Reshaping a minibinder against a Burkholderia transcriptional regulator

We start with an 87-residue helical minibinder, set against a transcriptional regulator from Burkholderia multivorans. Every structure and outcome here comes from a model's prediction, and none from an experiment.

Target sequence: MATKRSQKIPPPQRVEGIVFHVALHFDRWVEVIGVPFEHRGRTWAIHRSTLSDPHTPALYSVSDVETGRSLGHIMEPSIDGARTTAIQIIDRATPEQWTEFFRVAKPRARARTASA

Starting binder: MISNSLFPMISDEDLEKIAKKMEKIAELIKAGKEKKAARKIRRIYRKNPDAVIEYLDYLYGLRIELSEKNRRLLKVLRRVILEERAQ

A model of the two together, with the target as the first chain:
């Protein structure tokens, strides 16, 4: 039997949402609505994981709004949990990891330059 | 959150190794052996959670084009990951 929590239900929160596109493998994108926050000079958004299933509890991921690239493998059952995890991941990034994240996660499909 | 990696950065070769294992697991699911499939996924996840999550993302990237067995595999992967993160 799980430990019973007290009957403290957080009050409802109104949040602003933004519509953006999350980058998927193999040059695919999905439109999502997310709760934005600023951290380390970027706008991030907490959104339903692209892995969510209507028959399971909602899972939340965090992605960079401009590039659509998702942070790590965040799959948290709450918005606050996803935000907290994202901040921890972002704070642990070395400058080299930071630069690499945005270099390889280009915001648009590559121009066809295969003739090079 | 067990991963030290900030970003999902498995190699193509590592993804292919995981894909071979997952294809066999999908056959177990097709054969009705879902509990066995989940146990195998759990063992793989505990050794390399990033690779399992990357494979889940790869399956999701195929969208609604997934075969029935891979759609079911996606559901089992989700369940196992949630269970492992919870306890």
């Amino acid at each position: 039997m799980a430990t019973k929590r007290s009957q403290k239900i957080p009050p409802p929160q109104r949040v602003e949402g933004i519509v953006f596109h999350v980058a998927l493998h193999f040059d695919r994108w999905v439109e999502v609505i997310g709760v934005p926050f600023e951290h380390r000079g970027r706008t991030w958004a907490i959104h339903r994981s692209t892995l969510s299933d209507p028959h399971t509890p909602a899972l939340y991921s965090v992605s960079d709004v401009e590039t659509g690239r998702s942070l790590g493998h965040i799959m948290e059952p709450s918005i606050d949990g996803a935000r907290t995890t994202a901040i921890q991941i972002i704070d642990r990034a070395t400058p080299e990891q930071w630069t690499e994240f945005f270099r390889v996660a280009k915001p648009r499909a590559r121009a066809r330059t295969a003739s090079a | 959150m067990i991963s030290n990696s900030l970003f999902p950065m498995i190699s193509d070769e590592d993804l292919e190794k995981i894909a071979k294992k997952m294809e066999k697991i999908a056959e177990l699911i097709k054969a009705g052996k879902e509990k066995k499939a989940a146990r195998k996924i759990r063992r793989i996840y505990r050794k390399n959670p990033d690779a399992v999550i990357e494979y889940l993302d790869y399956l999701y990237g195929l969208r609604i084009e997934l075969s029935e067995k891979n759609r079911r595999l996606l559901k089992v992967l989700r369940r196992v990951i949630l269970e492992e993160r919870a306890q």

The binder's N-terminal loop lays Leu6 and Phe7 on a largely hydrophobic target patch that includes Leu71, Ile89 and Phe101. Its third helix runs past target His73, His25, Leu51 and Arg28, and its fourth offers Arg78 to the target loop around Leu51 and Asp53. We compare each mutant with the baseline, the best design so far. Substitutions are always in the binder, and the partners they touch always belong to the target.

We begin with arginine 63 to histidine, at a third-helix position with no steady target contact. This is predicted to destabilize the complex. The mutant has no reliably modelled pose, so contacts cannot tell us why.

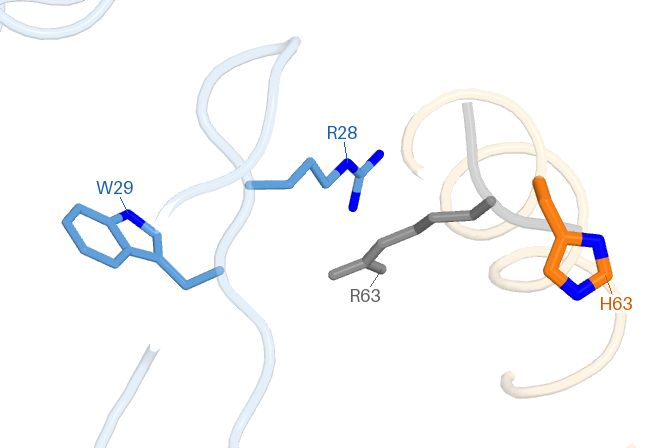
Arginine 63 to histidine near target Arg28 and Trp29, with the old side chain gray, the new one orange and the target's residues blue. Here and below, any dashes link polar atoms that lie close in one sampled model; the text counts only contacts that most of the models share.

Next we pair serine 5 to asparagine with leucine 56 to histidine. Ser5 has no regular partner, while Leu56, in the third helix, rests on target Leu51. The pair is predicted to stabilize the complex greatly and becomes the baseline. Asn5 stays free, but His56 meets both Thr50 and Leu51. Hydrogen bonds also appear from the binder's Ile10 backbone to His25 and from Arg78 to Thr56. A polar ring may suit this partly polar loop, though we cannot separate the two substitutions.

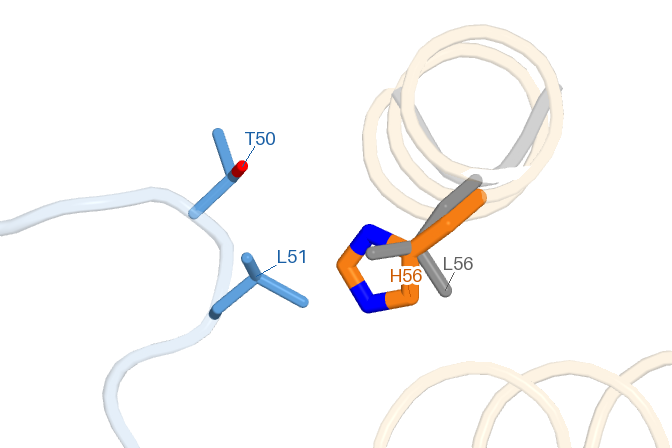
Leucine 56 to histidine beside target Thr50 and Leu51, with the old binder laid onto the new pose.

Now take asparagine 4 to valine and glutamate 65 to leucine. Asn4 has no lasting contact, and Glu65 forms a salt bridge with target Arg28. The prediction is a less stable complex. Val4 finds Ile89, but Leu65 has no partner, the pose shifts, and the Ile10 backbone bond disappears. A small hydrophobic gain probably cannot repay those losses.

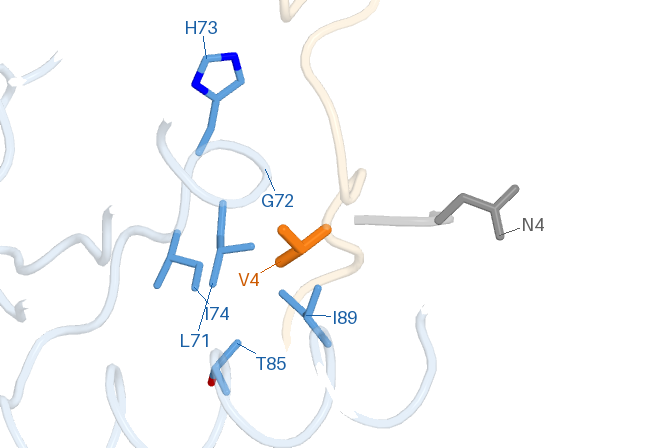
Asparagine 4 to valine near target Leu71, His73 and Ile89, with the old binder laid onto the new pose.

In the fourth helix we try arginine 78 to methionine and arginine 85 to tyrosine. Arg78 hydrogen-bonds to target Thr56 and the Leu51 backbone, while Arg85 bonds to the His73 backbone and leans on Met75. Together the changes are predicted to destabilize the complex. Tyr85 keeps touching Met75 and bonds to its backbone instead. Met78 still lies against Leu51 and Asp53, but lacks arginine's hydrogen-bond donors, which may be the cost.

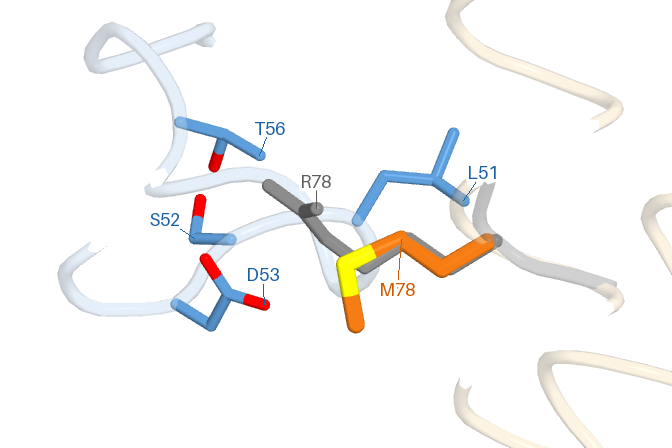
Arginine 78 to methionine beside target Leu51, Ser52, Asp53 and Thr56.

Then come phenylalanine 7 to glutamine and glutamate 54 to valine. In this baseline Phe7 has no steady partner, and Glu54 touches and hydrogen-bonds to target His25. The modelled complex loses stability. Gln7 makes a backbone hydrogen bond to Arg69, but Val54 can only touch His25, and the binder's Ile10 and Asp12 lose their bonds to that histidine too. The loss of polar partners around His25 is a plausible cause.

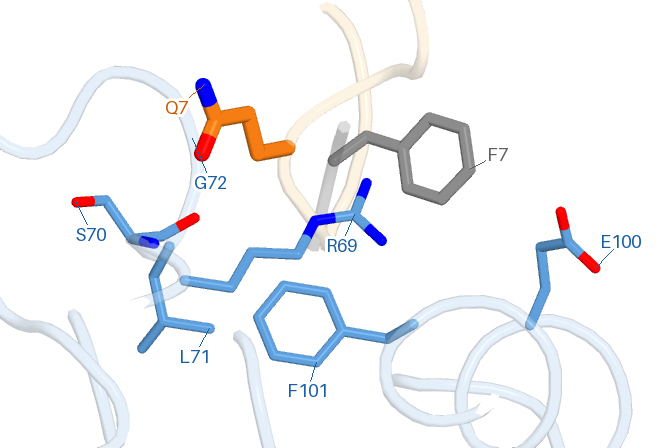
Phenylalanine 7 to glutamine near target Arg69, Leu71, Glu100 and Phe101.

Consider methionine 9 to glutamate, aspartate 12 to lysine and tyrosine 60 to histidine. Met9 grazes target His25 and Arg69, Asp12 bonds to His25 and touches Phe26, and Tyr60 covers Val30 and Thr50. This mutant is predicted to destabilize the complex. Glu9 gains a salt bridge with Arg69, but Lys12 only skims Phe26, and His60 lets go of Val30. The lost His25 bond and reduced packing may outweigh the new charge pair.

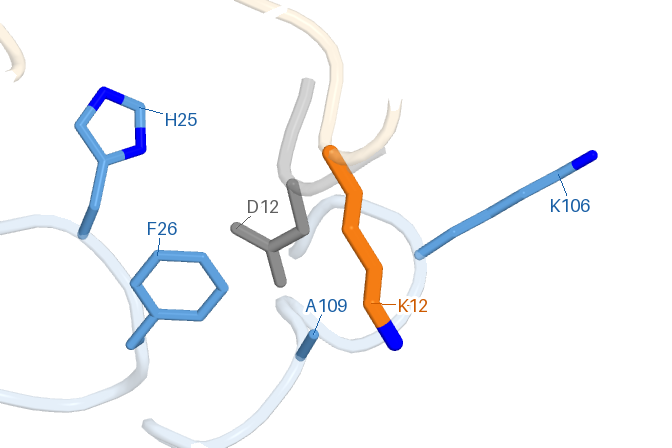
Aspartate 12 to lysine near target His25 and Phe26.

Now a single substitution, leucine 15 to isoleucine, where the first helix lies against target His25 and Phe26. It is predicted to stabilize the complex, and we carry it forward. Ile15 keeps the same partners and Asp12 now packs against His25, although the Ile10 backbone bond and Glu54's packing there are lost. Isoleucine's different branching may fit these rings better, but the contacts do not settle it.

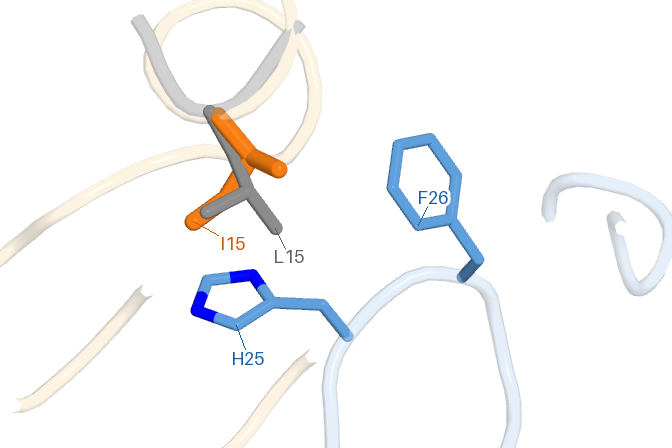
Leucine 15 to isoleucine against target His25 and Phe26.

What about glutamate 54 to aspartate? Glu54 currently hydrogen-bonds to target His25 and His73. Predicted stability is essentially unchanged, so the baseline stays. Asp54 bonds only to His73, which suggests that a shorter acid is enough here.

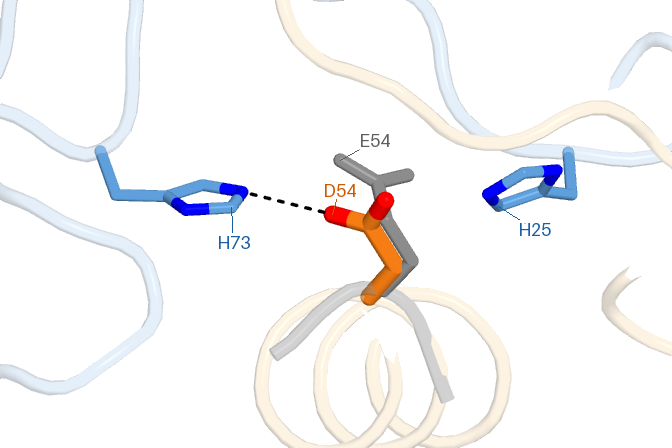
Glutamate 54 to aspartate beside target His25 and His73.

We combine that same glutamate 54 to aspartate with leucine 6 to methionine. Leu6 touches target Ile89 and shares a backbone hydrogen bond with Gly72. Again the prediction hardly moves, and we keep the baseline. Met6 spreads across Leu71, Ile89, Ala93, Trp98 and Phe101 but gives up the Gly72 bond, while Asp54 touches His25 and bonds to His73. Wider packing and the lost backbone bond may roughly cancel.

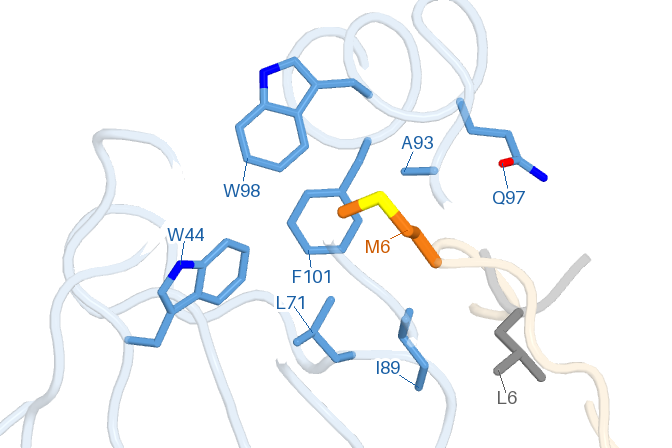
Leucine 6 to methionine among target Leu71, Ile89, Trp98 and Phe101, with the old binder laid onto the new pose.

Next are glutamate 16 to threonine, leucine 62 to phenylalanine and glutamate 65 to tyrosine. Glu16 rests on target Phe26, Leu62 rests on Arg28, and Glu65 pairs with Arg28's charge. The combination is predicted to destabilize the complex. Phe62 still meets Arg28, but Thr16 scarcely reaches Phe26 and Tyr65 has no steady partner. Once more, the missing salt bridge is a reasonable suspect.

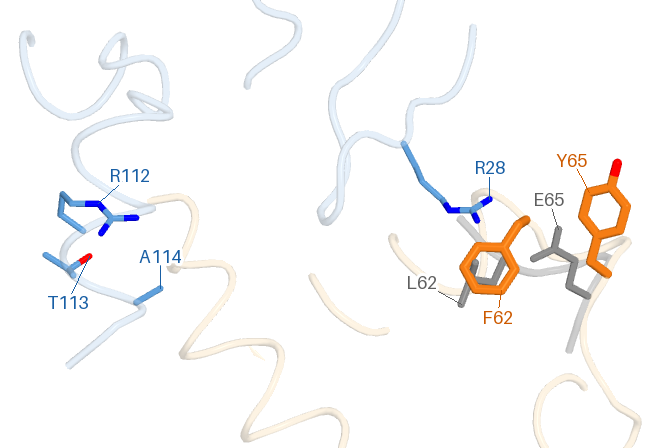
Leucine 62 to phenylalanine and glutamate 65 to tyrosine near target Arg28 and Arg112.

We turn to proline 8 to alanine and glutamate 23 to aspartate. Pro8 sits on target Gly72 and His73, while Glu23 has no regular contact. The complex is predicted to be about as stable as before, so neither is kept. Ala8 only brushes Arg69, but Asp23 pairs with Arg112, and the binder's Phe7 picks up Trp98 and a backbone bond to Arg69. Gains and losses seem to balance.

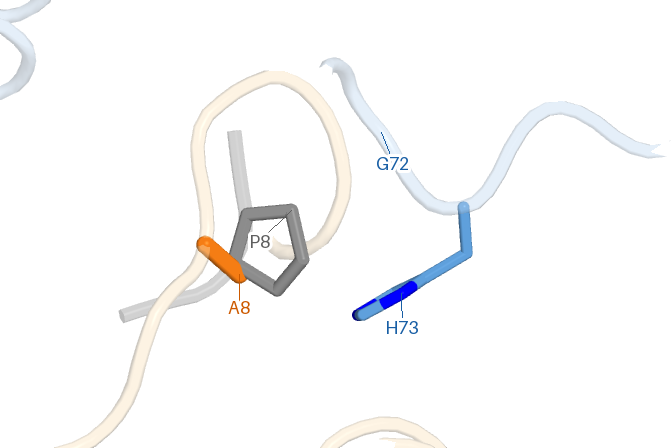
Proline 8 to alanine beside target Gly72 and His73.

Glutamate 23 to aspartate returns, with glutamate 65 to alanine and arginine 78 to valine. Glu65 holds target Arg28, and Arg78 bonds to Thr56 and the Leu51 backbone. Predicted stability falls. Neither Asp23 nor Ala65 has a steady partner, and Val78 hardly reaches Leu51. Removing both charged anchors is the likely explanation, though their shares are unknown.

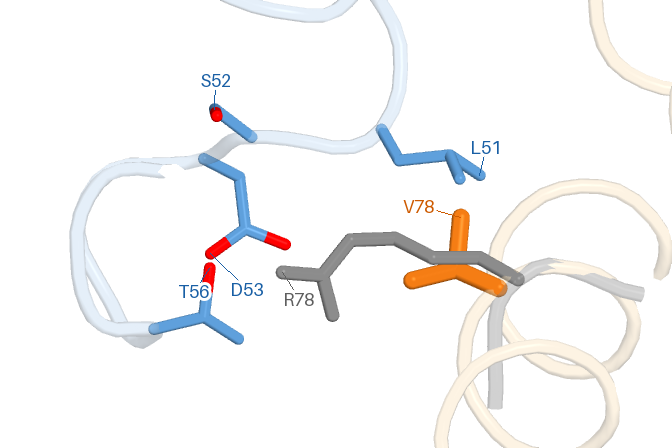
Arginine 78 to valine beside target Leu51, Ser52, Asp53 and Thr56.

Now we join leucine 6 to methionine, phenylalanine 7 to isoleucine and glutamate 54 to aspartate. Leu6 holds target Gly72 and Ile89, Glu54 bonds to both histidines, and Phe7 here covers Leu71, Ala93, Gln97 and Phe101. This set is predicted to stabilize the complex and becomes the baseline. Met6 reaches Trp44, Leu71, Ala93, Trp98, Phe101 and Phe102, Ile7 makes only glancing contacts, and Asp54 touches His25. Since the other two substitutions were neutral together, Ile7 makes the difference in this setting, perhaps by leaving methionine more room.

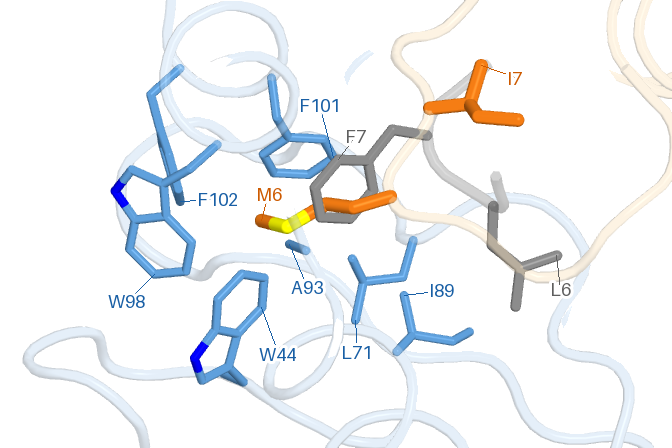
Leucine 6 to methionine and phenylalanine 7 to isoleucine near target Trp44, Leu71, Trp98, Phe101 and Phe102, with the old binder laid onto the new pose.

From there we try proline 8 to valine, methionine 9 to asparagine and glutamate 16 to lysine. Pro8 now touches target Glu100, Met9 lies on Leu24 and His25, and Glu16 on Phe26. The model predicts a more stable complex, and all three go forward. Val8 settles on Gly72 and His73, Asn9 hydrogen-bonds to His73, and Lys16 keeps Phe26. The binder's Met6 gains the Gly72 backbone bond, and Ile7 meets Gln97 and Glu100. The loop appears better seated, though no single substitution can claim the credit.

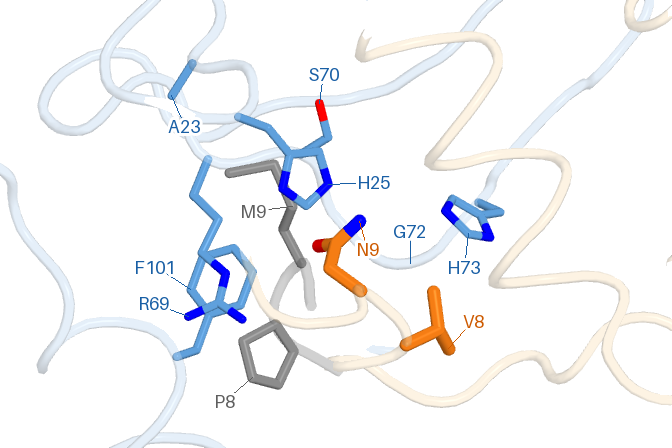
Methionine 9 to asparagine and proline 8 to valine near target His25, Gly72 and His73.

Next, methionine 6 to isoleucine, isoleucine 53 to asparagine and aspartate 54 to leucine. Met6 occupies the hydrophobic patch, Ile53 covers target His73 and Met75, and Asp54 touches His25 and bonds to His73. These are predicted to destabilize the complex severely. Ile6 keeps Gly72 and Ile89 but misses Leu71, Trp98 and Phe101. Asn53 loses Met75, and neither Leu54 nor Asn9 bonds to His73. Both the hydrophobic anchor and the histidine network seem to suffer.

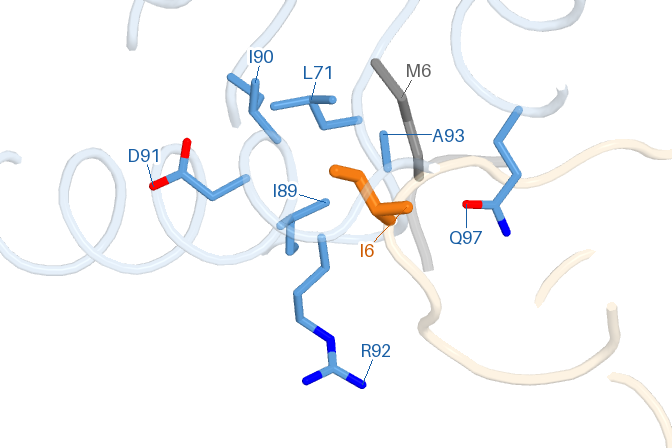
Methionine 6 to isoleucine near target Leu71, Ile89, Ala93 and Gln97.

Take aspartate 54 to asparagine with isoleucine 81 to tryptophan. Asp54 bonds to target His73, and Ile81, in the fourth helix, rests on Leu51. The predicted loss of stability is large. Asn54 bonds to His25 instead, and Trp81 spans Leu51 and Met75. Meanwhile the binder's Ile53 leaves Met75, Asn9 loses its His73 bond, and Asp50 stops packing there. The bulky ring may crowd its neighbours, or the missing charge at position 54 may matter.

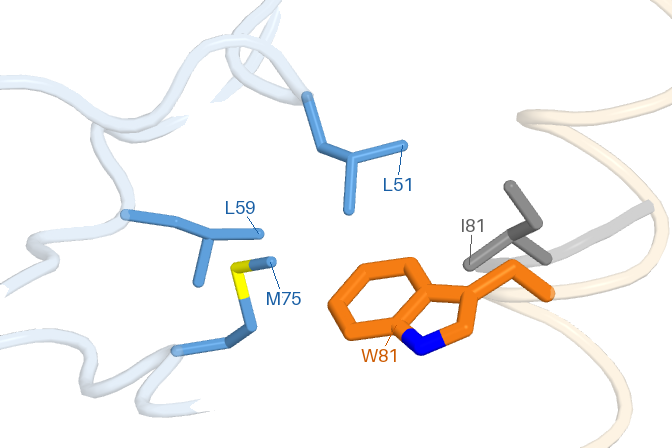
Isoleucine 81 to tryptophan near target Leu51, Leu59 and Met75.

Now methionine 6 to aspartate, asparagine 9 to aspartate and aspartate 57 to alanine. Met6 lies among the target's hydrophobic side chains, Asn9 bonds to His73, and Asp57 bonds to Thr50. This mutant is predicted to destabilize the complex sharply. Asp6 pairs with Arg92 but abandons Leu71, Trp98 and Phe101. Asp9 pairs with Arg69 yet sits near the like charge of Glu100, and Ala57 only grazes Leu24 and Thr50. New salt bridges apparently cannot replace the lost packing and hydrogen bonds.

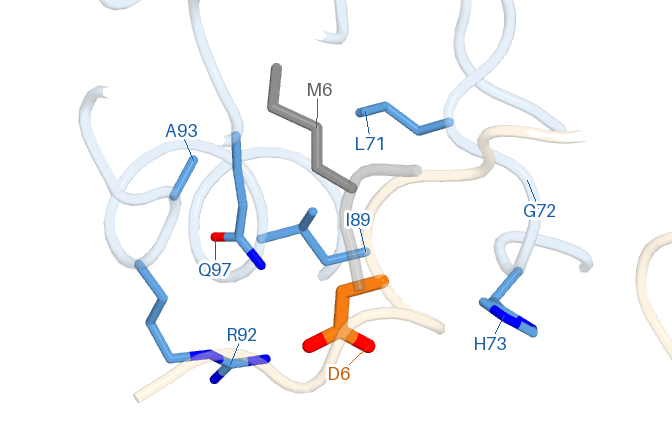
Methionine 6 to aspartate near target Leu71, Ile89 and Arg92.

The best design overall is therefore the mutant that introduced Val8, Asn9 and Lys16, and it also carries Asn5, Met6, Ile7, Ile15, Asp54 and His56. Its interface is confidently modelled, and it is predicted to form a far more stable complex than the starting design.

Final binder: MISNNMIVNISDEDIKKIAKKMEKIAELIKAGKEKKAARKIRRIYRKNPDAVIDYHDYLYGLRIELSEKNRRLLKVLRRVILEERAQ

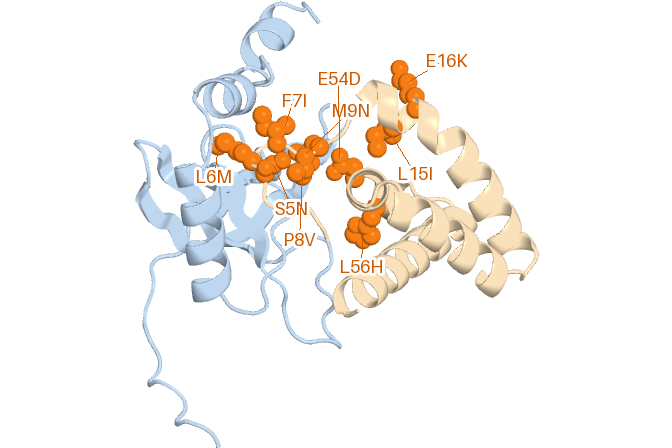
The final complex, with the target pale blue, the binder pale orange and the side chains that differ from the start as orange spheres.

So what does this target want? At its Leu71, Ile89, Trp98 and Phe101 patch, the predictions favor a long, flexible hydrophobic residue at binder position 6, with isoleucine beside it. Around target His25 and His73 they favor hydrogen-bonding partners, namely Asn9, Asp12 and an acid at 54, supported by hydrophobic Val8, Ile15 and Ile53. At the target loop from Thr50 to Thr56 they favor His56, Asp57 and Arg78, and opposite target Arg28 they favor Glu65.

They disfavor mutants that strip the charge from binder positions 54, 65 or 78, put an acid at 6, a lysine at 12 or a tryptophan at 81, or replace Arg63 with histidine. Most of those substitutions came in combinations, so the individual blame remains an inference. Throughout, a newly modelled salt bridge is no guarantee of improvement when existing packing and hydrogen bonds are given up for it.